# Substitutions in a minibinder against a DUF1579 domain-containing protein

The target is a DUF1579 domain-containing protein from Sphingomonadales.

Target sequence: MILGAALGCMLASANGLAAEVNTDRLAPLRALVGEWRGESSAGRTLRISYRLIANDTVLVESWRSPSGRETMTVYHQDGSDLVATHYCAQGNQPRLRLGADRRDHRWHFFFRDATNLSTPRASHLHEFWIEPLDAGTMRRSETYTADGERSEESAVLKRIVPDPGA

Starting minibinder sequence: SSSSSSLSGLSRSEREEYEREDREFLEEALKRYQETREEMKALGYSESQIEEYDRAFEYLLLWFE

In silico complex, binder last:
Amino acid sequence: MILGAALGCMLASANGLAAEVNTDRLAPLRALVGEWRGESSAGRTLRISYRLIANDTVLVESWRSPSGRETMTVYHQDGSDLVATHYCAQGNQPRLRLGADRRDHRWHFFFRDATNLSTPRASHLHEFWIEPLDAGTMRRSETYTADGERSEESAVLKRIVPDPGA
Amino acid sequence: SSSSSSLSGLSRSEREEYEREDREFLEEALKRYQETREEMKALGYSESQIEEYDRAFEYLLLWFE
Repeated sequence: MILGAALGCMLASANGLAAEVNTDRLAPLRALVGEWRGESSAGRTLRISYRLIANDTVLVESWRSPSGRETMTVYHQDGSDLVATHYCAQGNQPRLRLGADRRDHRWHFFFRDATNLSTPRASHLHEFWIEPLDAGTMRRSETYTADGERSEESAVLKRIVPDPGA
Repeated sequence: SSSSSSLSGLSRSEREEYEREDREFLEEALKRYQETREEMKALGYSESQIEEYDRAFEYLLLWFE
């Protein structure tokens, strides 16, 4: 009894660590794979695509303007964390981490650090969230900071599905 | 891996309310999925196009587990 309890505690600790490593934090985001179109709160037309790479261990989110300019955000698991790296047209690369509180059904990513950020006050993506409403509709929002001021732009996107019979 | 377990700072009644809200949100998402799926069939979408939509919904369900 006592010896079994002590052994169970050690095994529970090891099992707990294994459970943390085995959680696939990327799996729910696979719902986004495909093509999406929408309009931002500022009236911008948006086209976003999601695809899996690296043996399905990395999700690539690509934003494409009508002029063909592209930026992207790349998602992958790092232990128990889900990390997003944004490749910005401003030339910096913010790295964000999924927050723990998801009570509003939104996946919130919060700024951790960045490469090529000249000062902490330089303009960069500081926070964003994604809210899937169903398999074909999502809302999202991006917040940039510059010189201590926040600027938020949101969007509703719909999945692009090829024409019937195509 | 219930999202309720990540809410350890809440009372029991608060956790129960959050879990109810989460279920209601998922039920609405399921309803919209079923309606869209029927619309796709009525519009003549192929079986493979509908299957792609089905897979997206299956992954979405993991969002609420």

All structures and changes in binding described here are computational predictions, not laboratory measurements.

## 1. Y18I + L43M

The first variant combines Y18I + L43M, both in the binder's first helix, and leaves predicted binding essentially unchanged from the starting design, which serves as the initial reference. One substitution trades an aromatic ring for a branched aliphatic side chain, and the other trades leucine for the more flexible methionine. Neither design can be placed reliably on the target, so there are no contacts to compare. Both substitutions are dropped.

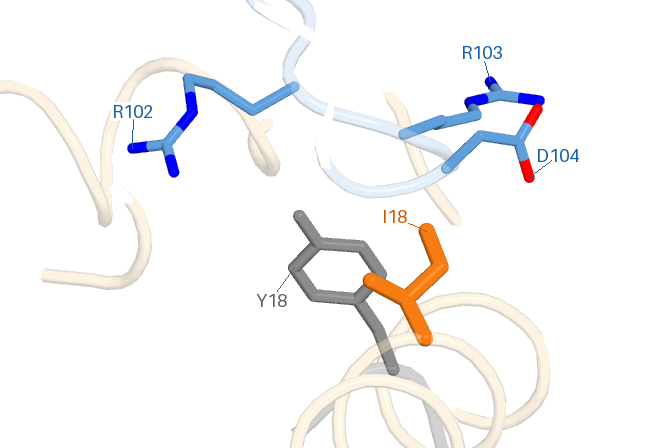
Binder substitution Y18I is shown near target R102, R103 and D104, with the old side chain in gray, the new one in orange and target residues in blue. Each close-up shows one of several predicted models, with close polar atoms joined by dashes; some don't hold up in repeat predictions, and the text doesn't count them.

## 2. L43M

On its own, L43M is neither favored nor disfavored by the calculation. The exchange keeps a hydrophobic side chain of similar size near the end of the first helix, and the binding mode remains undefined. The starting design stays the reference.

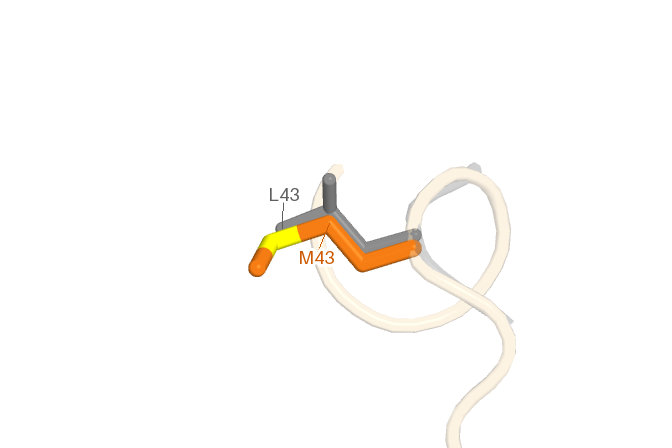
L43M is shown with the old binder superimposed on the new pose and no target residue near enough to draw.

## 3. D22M

D22M, in the first helix, performs about as well as the reference in silico. Replacing a short acidic side chain with a longer nonpolar one is a substantial chemical change, yet the binder still has no dependable position on the target. The substitution is not retained.

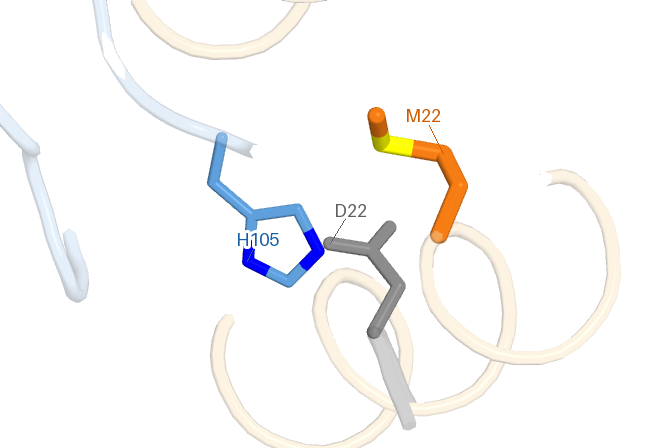
Binder substitution D22M is shown beside target H105.

## 4. F25K

F25K, also in the first helix, is predicted to strengthen binding. Whereas the design with F25 has no reliable placement, this variant adopts a defined pose in which binder K25 forms a salt bridge with target D104 and rests against target H105.

Lysine offers a charged tip for a carboxylate and a hydrocarbon stem that can lie against a ring. Phenylalanine cannot form such a charge pair, which may explain why lysine helps locate the binder on this polar loop. The variant becomes the reference.

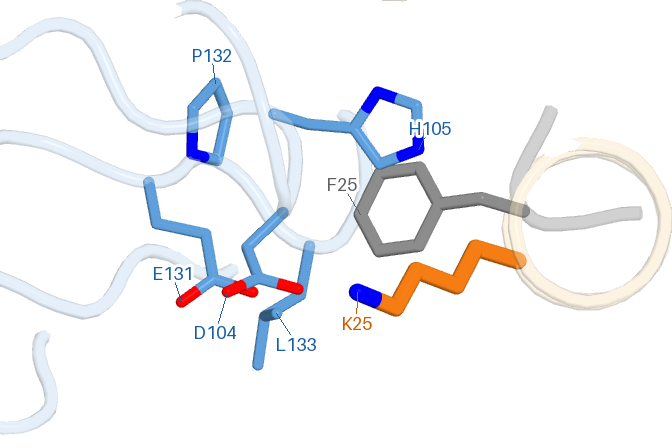
Binder substitution F25K is shown with target D104, H105, E131, P132 and L133.

## 5. W63N

The calculation disfavors W63N, a substitution near the end of the second helix. In the reference, binder W63 donates a hydrogen bond to the backbone of target P28 and lies against target P28, L29, W107, I130 and P132, a largely hydrophobic group. N63 keeps only W107 from this group. It instead contacts target H105 and hydrogen bonds with both that residue and target R102.

The new polar interactions apparently do not make up for the nonpolar surface that an aromatic ring covers. The reference keeps W63.

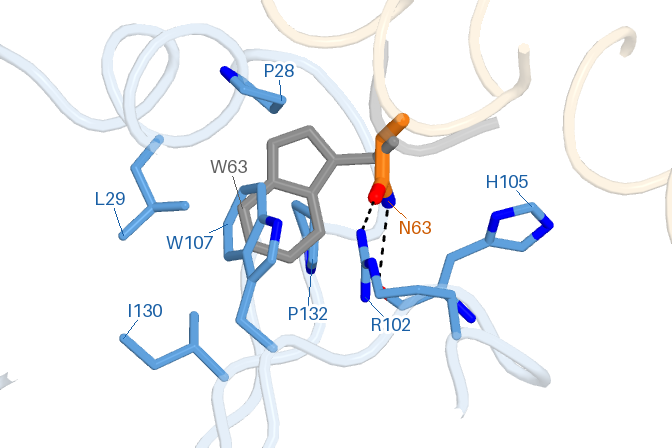
Binder substitution W63N is shown among target P28, L29, R102, H105, W107, I130 and P132.

## 6. W63F

At the same position, W63F outperforms the reference in silico by a wide margin. Binder F63 gives up the tryptophan's hydrogen bond and its contacts with target P28, L29 and I130. It lies against target R102, H105, R106, W107 and P132, and its backbone forms a hydrogen bond with R102. The first helix also gains contacts, as binder Y18 meets target R102 and binder E21 hydrogen bonds to target H105.

A plausible reading is that the smaller ring preserves the hydrophobic packing that asparagine lacks while letting both helices settle around the target's R102–H105 loop. W63F joins F25K in the new reference.

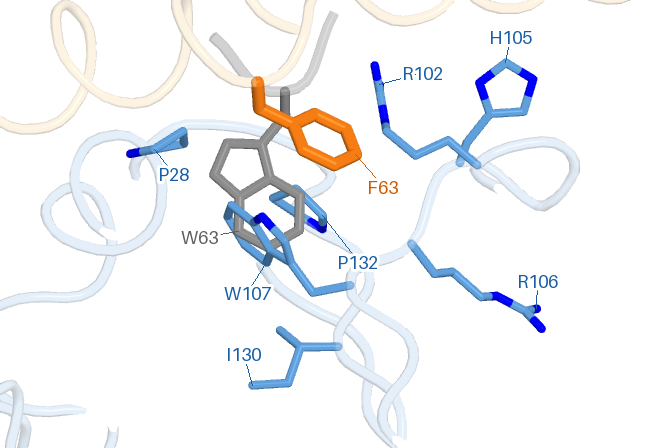
Binder substitution W63F is shown with target P28, R102, H105, R106, W107, I130 and P132.

## 7. A56D

A56D, in the second helix, is predicted to weaken binding severely. Binder A56 only grazes target A31, A135 and R159, yet with aspartate the complex no longer has a reliable pose.

Although R159 might seem a suitable partner for an acid, the other neighbors are alanines. The carboxylate probably needs more room than the methyl group, or loses water without adequate compensation. A light contact need not mean that a position is free to vary, and A56 is kept.

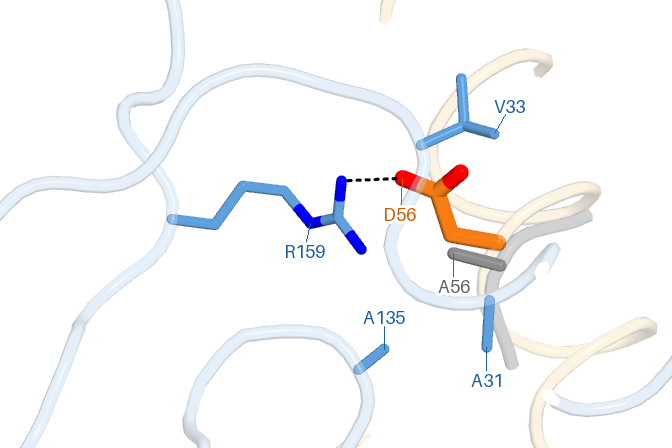
Binder substitution A56D is shown near target A31, V33, A135 and R159.

## 8. F57Y

One residue further along, F57Y is strongly disfavored by the calculation. Binder F57 rests on target A135, whereas the tyrosine variant cannot be positioned with confidence. The only addition is a hydroxyl group at the tip of the ring, which suggests that this site lacks either the space or a hydrogen bond partner for it. Without a dependable structure, the two explanations cannot be separated. The reference is unchanged.

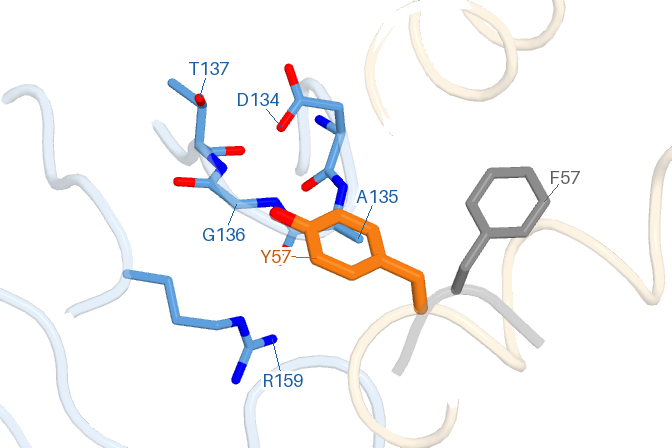
F57Y is shown with the variant superimposed on the earlier design's pose, beside target D134, A135, G136, T137 and R159.

## 9. L60I

The variant carrying L60I, again in the second helix, greatly underperforms the reference in silico. Binder L60 sits against target P132 and D134, and the defined binding mode disappears when it is replaced by its isomer.

Isoleucine is similarly hydrophobic, but it branches closer to the backbone and is somewhat less suited to a helix. The fit against this target strand therefore seems to depend on side-chain shape. L60 is retained.

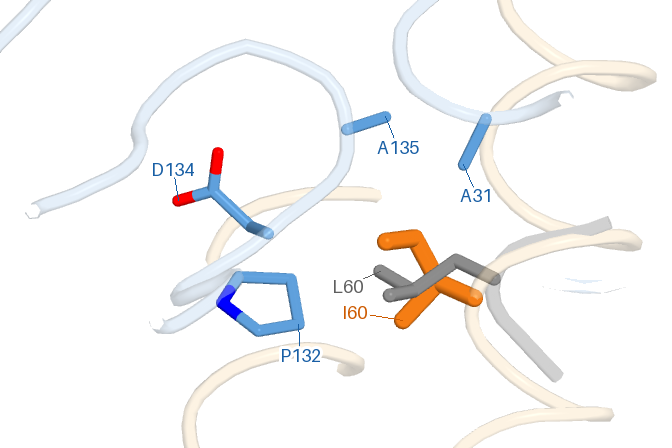
Binder substitution L60I is shown with target A31, P132, D134 and A135.

## 10. D22N

D22N, in the first helix, is favored by the calculation. In the reference, binder D22 forms a salt bridge with target R102 and both hydrogen bonds to and lies against target H105. N22 retains only a glancing contact with H105.

The contacts do not explain the gain, since the preferred residue interacts less. Removing a charge from an acidic stretch of helix may help, but this is conjecture. The earlier D22M also removes that charge, without benefit, although in a binder that has no defined pose. D22N is carried into the new reference.

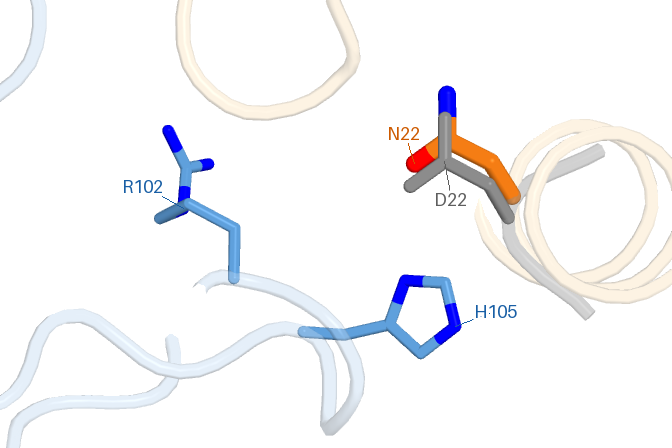
Binder substitution D22N is shown beside target R102 and H105.

## 11. Y45H + Y53F

Together, Y45H + Y53F are predicted to strengthen binding. In the loop between the binder's helices, H45 preserves the tyrosine's contacts with target V161 and P164 and adds a hydrogen bond to the backbone of target P162. In the second helix, F53 keeps the contact that Y53 makes with target A135 and also lies against target R159.

Histidine may place a polar group at a better distance from the target backbone, while phenylalanine may fit more readily beside alanine and the arginine side chain. This variant alone cannot apportion the gain between them. Both substitutions enter the reference.

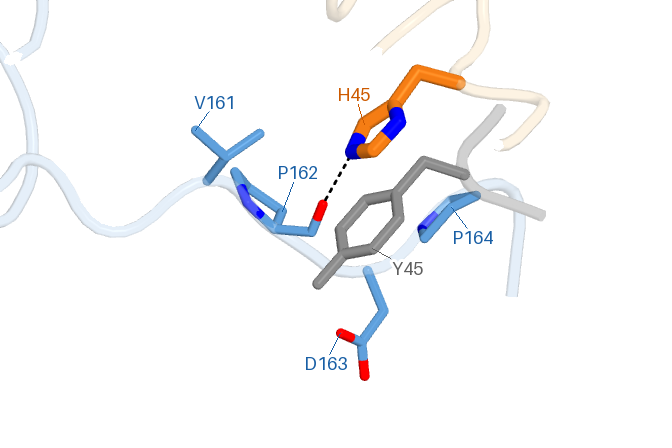
Binder substitution Y45H is shown with target V161, P162, D163 and P164.

## 12. F64L

Predicted binding weakens sharply with F64L, at the end of the second helix. Binder F64 makes only marginal contact with target P132, but the leucine variant has no reliable placement at all. So slight a contact does not account for so large a loss. The ring may instead support the binder's own fold or the position of neighboring F63. The reference keeps F64.

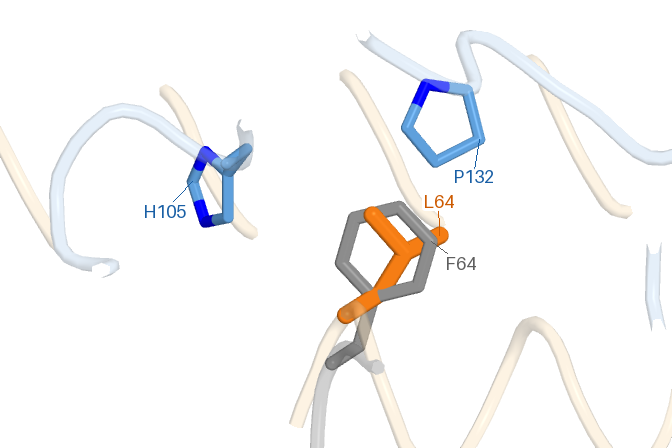
Binder substitution F64L is shown near target H105 and P132.

## 13. R32G + F53Y

R32G + F53Y, which alters both helices, underperforms the reference in silico. Binder R32 lies against target D134 and forms a salt bridge with it, whereas G32 scarcely reaches that residue. Y53 contacts target A135 and R159 just as F53 does, and binder M40 gains a contact with target V161.

The lost salt bridge and glycine's tendency to destabilize helices are plausible causes. However, neither substitution is tested alone, so a cost from the restored hydroxyl at position 53 cannot be excluded. Neither is adopted.

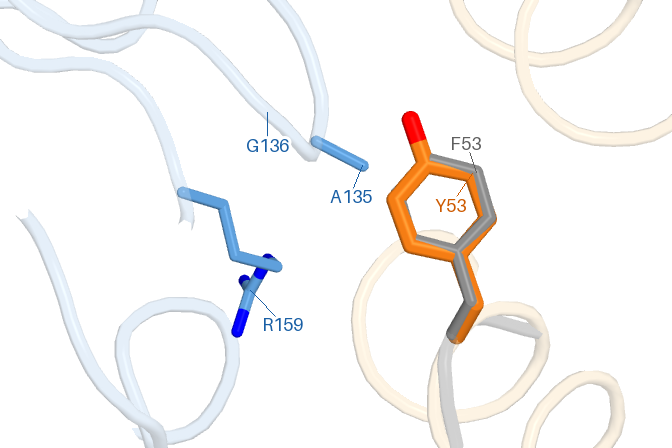
Binder substitution F53Y is shown with target A135, G136 and R159.

## 14. K25Y

The calculation strongly disfavors K25Y in the first helix. In the current reference, binder K25 still rests against target H105, but its salt bridge is now with target E131. Y25 keeps the H105 contact, reaches target L133, and hydrogen bonds to E131 and the backbone of target P132. The backbone of binder E65 also gains a hydrogen bond to target R102.

Against these additions, the salt bridge is gone, binder Y18 leaves target R102 and H105, and binder E21 loses its hydrogen bond to H105. The rigid ring appears to make its own contacts at the expense of those nearby on the helix, consistent with the earlier preference for lysine over phenylalanine. K25 stays.

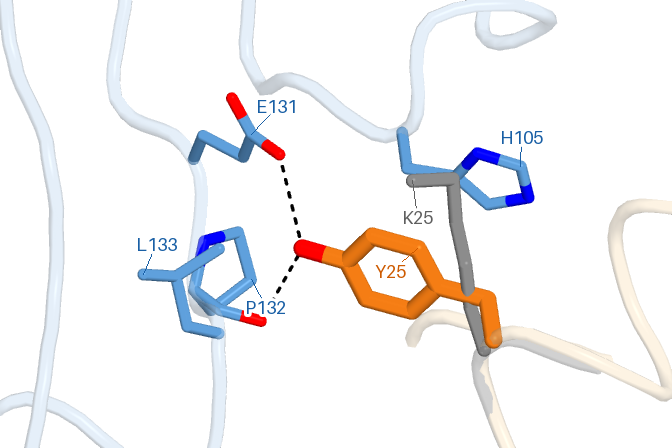
Binder substitution K25Y is shown among target H105, E131, P132 and L133.

## 15. Q34H

Q34H has no appreciable effect on predicted binding. Neither glutamine nor histidine at this first-helix position makes a persistent contact with the target, which probably explains why one polar side chain can stand in for the other. The reference retains Q34.

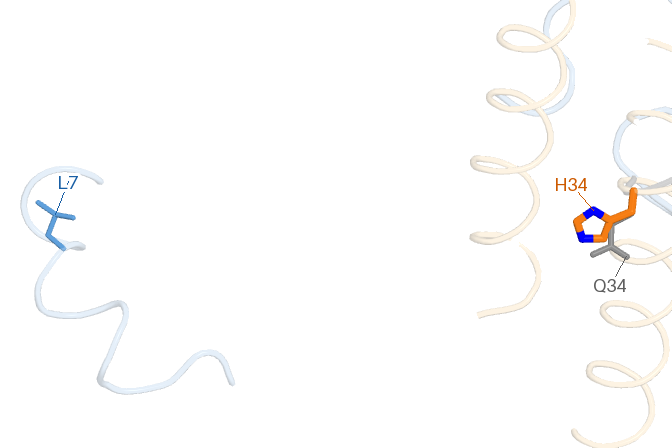
Binder substitution Q34H is shown with target L7.

## 16. S3R

The calculation is largely indifferent to S3R. The position lies in the binder's serine-rich N-terminal loop, and neither the small hydroxyl side chain nor the long cationic one engages the target consistently. The added charge seems to find no partner there, and it is not carried forward.

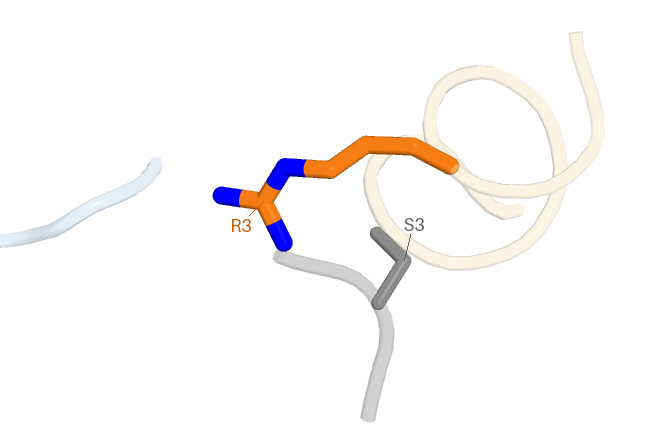
S3R is shown with the old binder superimposed on the new pose and no target residue within drawing range.

## 17. F63W

The reversion F63W, in the second helix, is predicted to weaken binding. Binder F63 lies against target H105, R106, W107 and P132. Tryptophan keeps W107 and P132, returns to target P28, L29 and I130, and restores its hydrogen bond to the P28 backbone, while its own backbone bonds to target R102.

The pose shifts as well. Binder N22 gains contact with target H105, but binder Y18 leaves target R102, and binder R32 comes close to the like-charged target K158. As in the earlier comparison of these rings, the larger one seems to fit locally while seating the rest of the binder less well. F63 is kept.

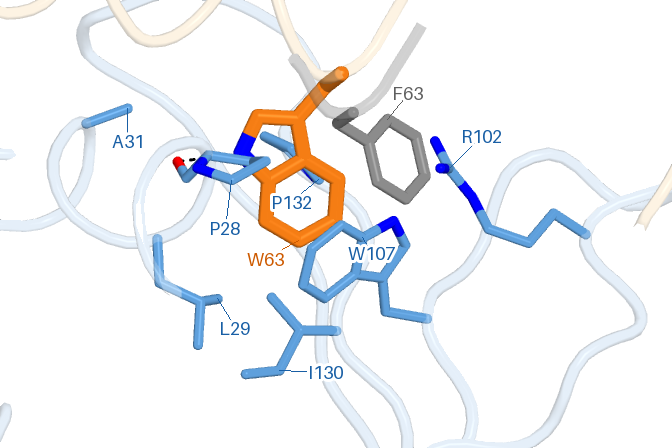
Binder substitution F63W is shown with target P28, L29, A31, R102, W107, I130 and P132.

## 18. E21R

E21R, a charge reversal in the first helix, falls far short of the reference in silico. Binder E21 lies against target H105 and hydrogen bonds to it, whereas R21 only brushes that residue. Besides losing the bond, the variant brings a positive charge toward a target loop that carries R102 and R103, so repulsion may contribute. The substitution is discarded.

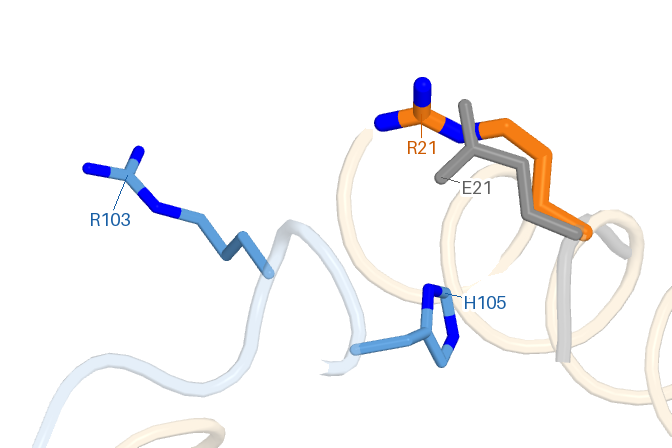
Binder substitution E21R is shown beside target R103 and H105.

## The final design and the target's preferences

The best design is the reference established by variant 11, which carries D22N + F25K + Y45H + Y53F + W63F. It far outperforms the starting design in silico and has a confidently predicted interface.

Final sequence: SSSSSSLSGLSRSEREEYERENREKLEEALKRYQETREEMKALGHSESQIEEFDRAFEYLLLFFE

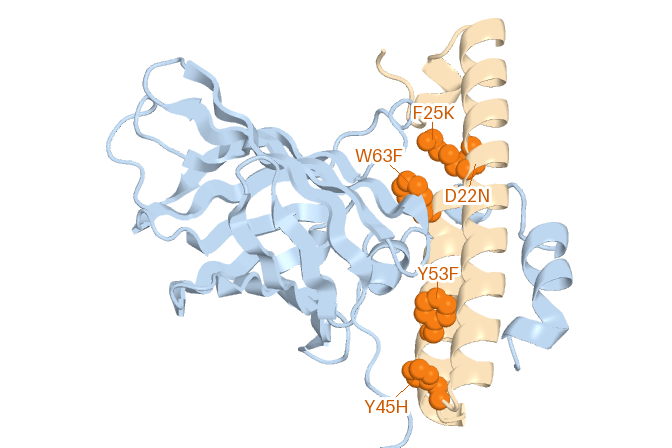
The whole final complex is shown with the target in pale blue, the binder in pale orange and the side chains that differ from the start as orange spheres.

On the binder's first helix, the predictions favor mainly polar and charged side chains matched to the target: glutamate at 21 for target H105, lysine at 25 for target H105 and E131, and probably arginine at 32 for target D134. Asparagine is preferred to aspartate at 22, for reasons the contacts do not reveal. Binder Y18 covers target R102, R103 and H105, and its separation from R102 recurs in disfavored variants.

On the second helix, they favor closely fitted nonpolar side chains: a small alanine at 56, phenylalanine at 57 against target L3 and A135, leucine at 60 against target P132 and D134, and phenylalanine at 63 against target H105, R106, W107 and P132. Phenylalanine is also preferred to leucine at 64, despite its slight contact. Binder H45 and F53 are favored as a pair, with H45 meeting the target's C-terminal loop and F53 meeting target A135 and R159.

The predictions argue against a positive charge at binder position 21, an aromatic ring at 25, an acid at 56, and either a small polar side chain or a larger ring at 63. They also call for caution with apparently conservative exchanges on the second helix, where F57Y, L60I and F64L each suffice to leave the binder without a reliable pose.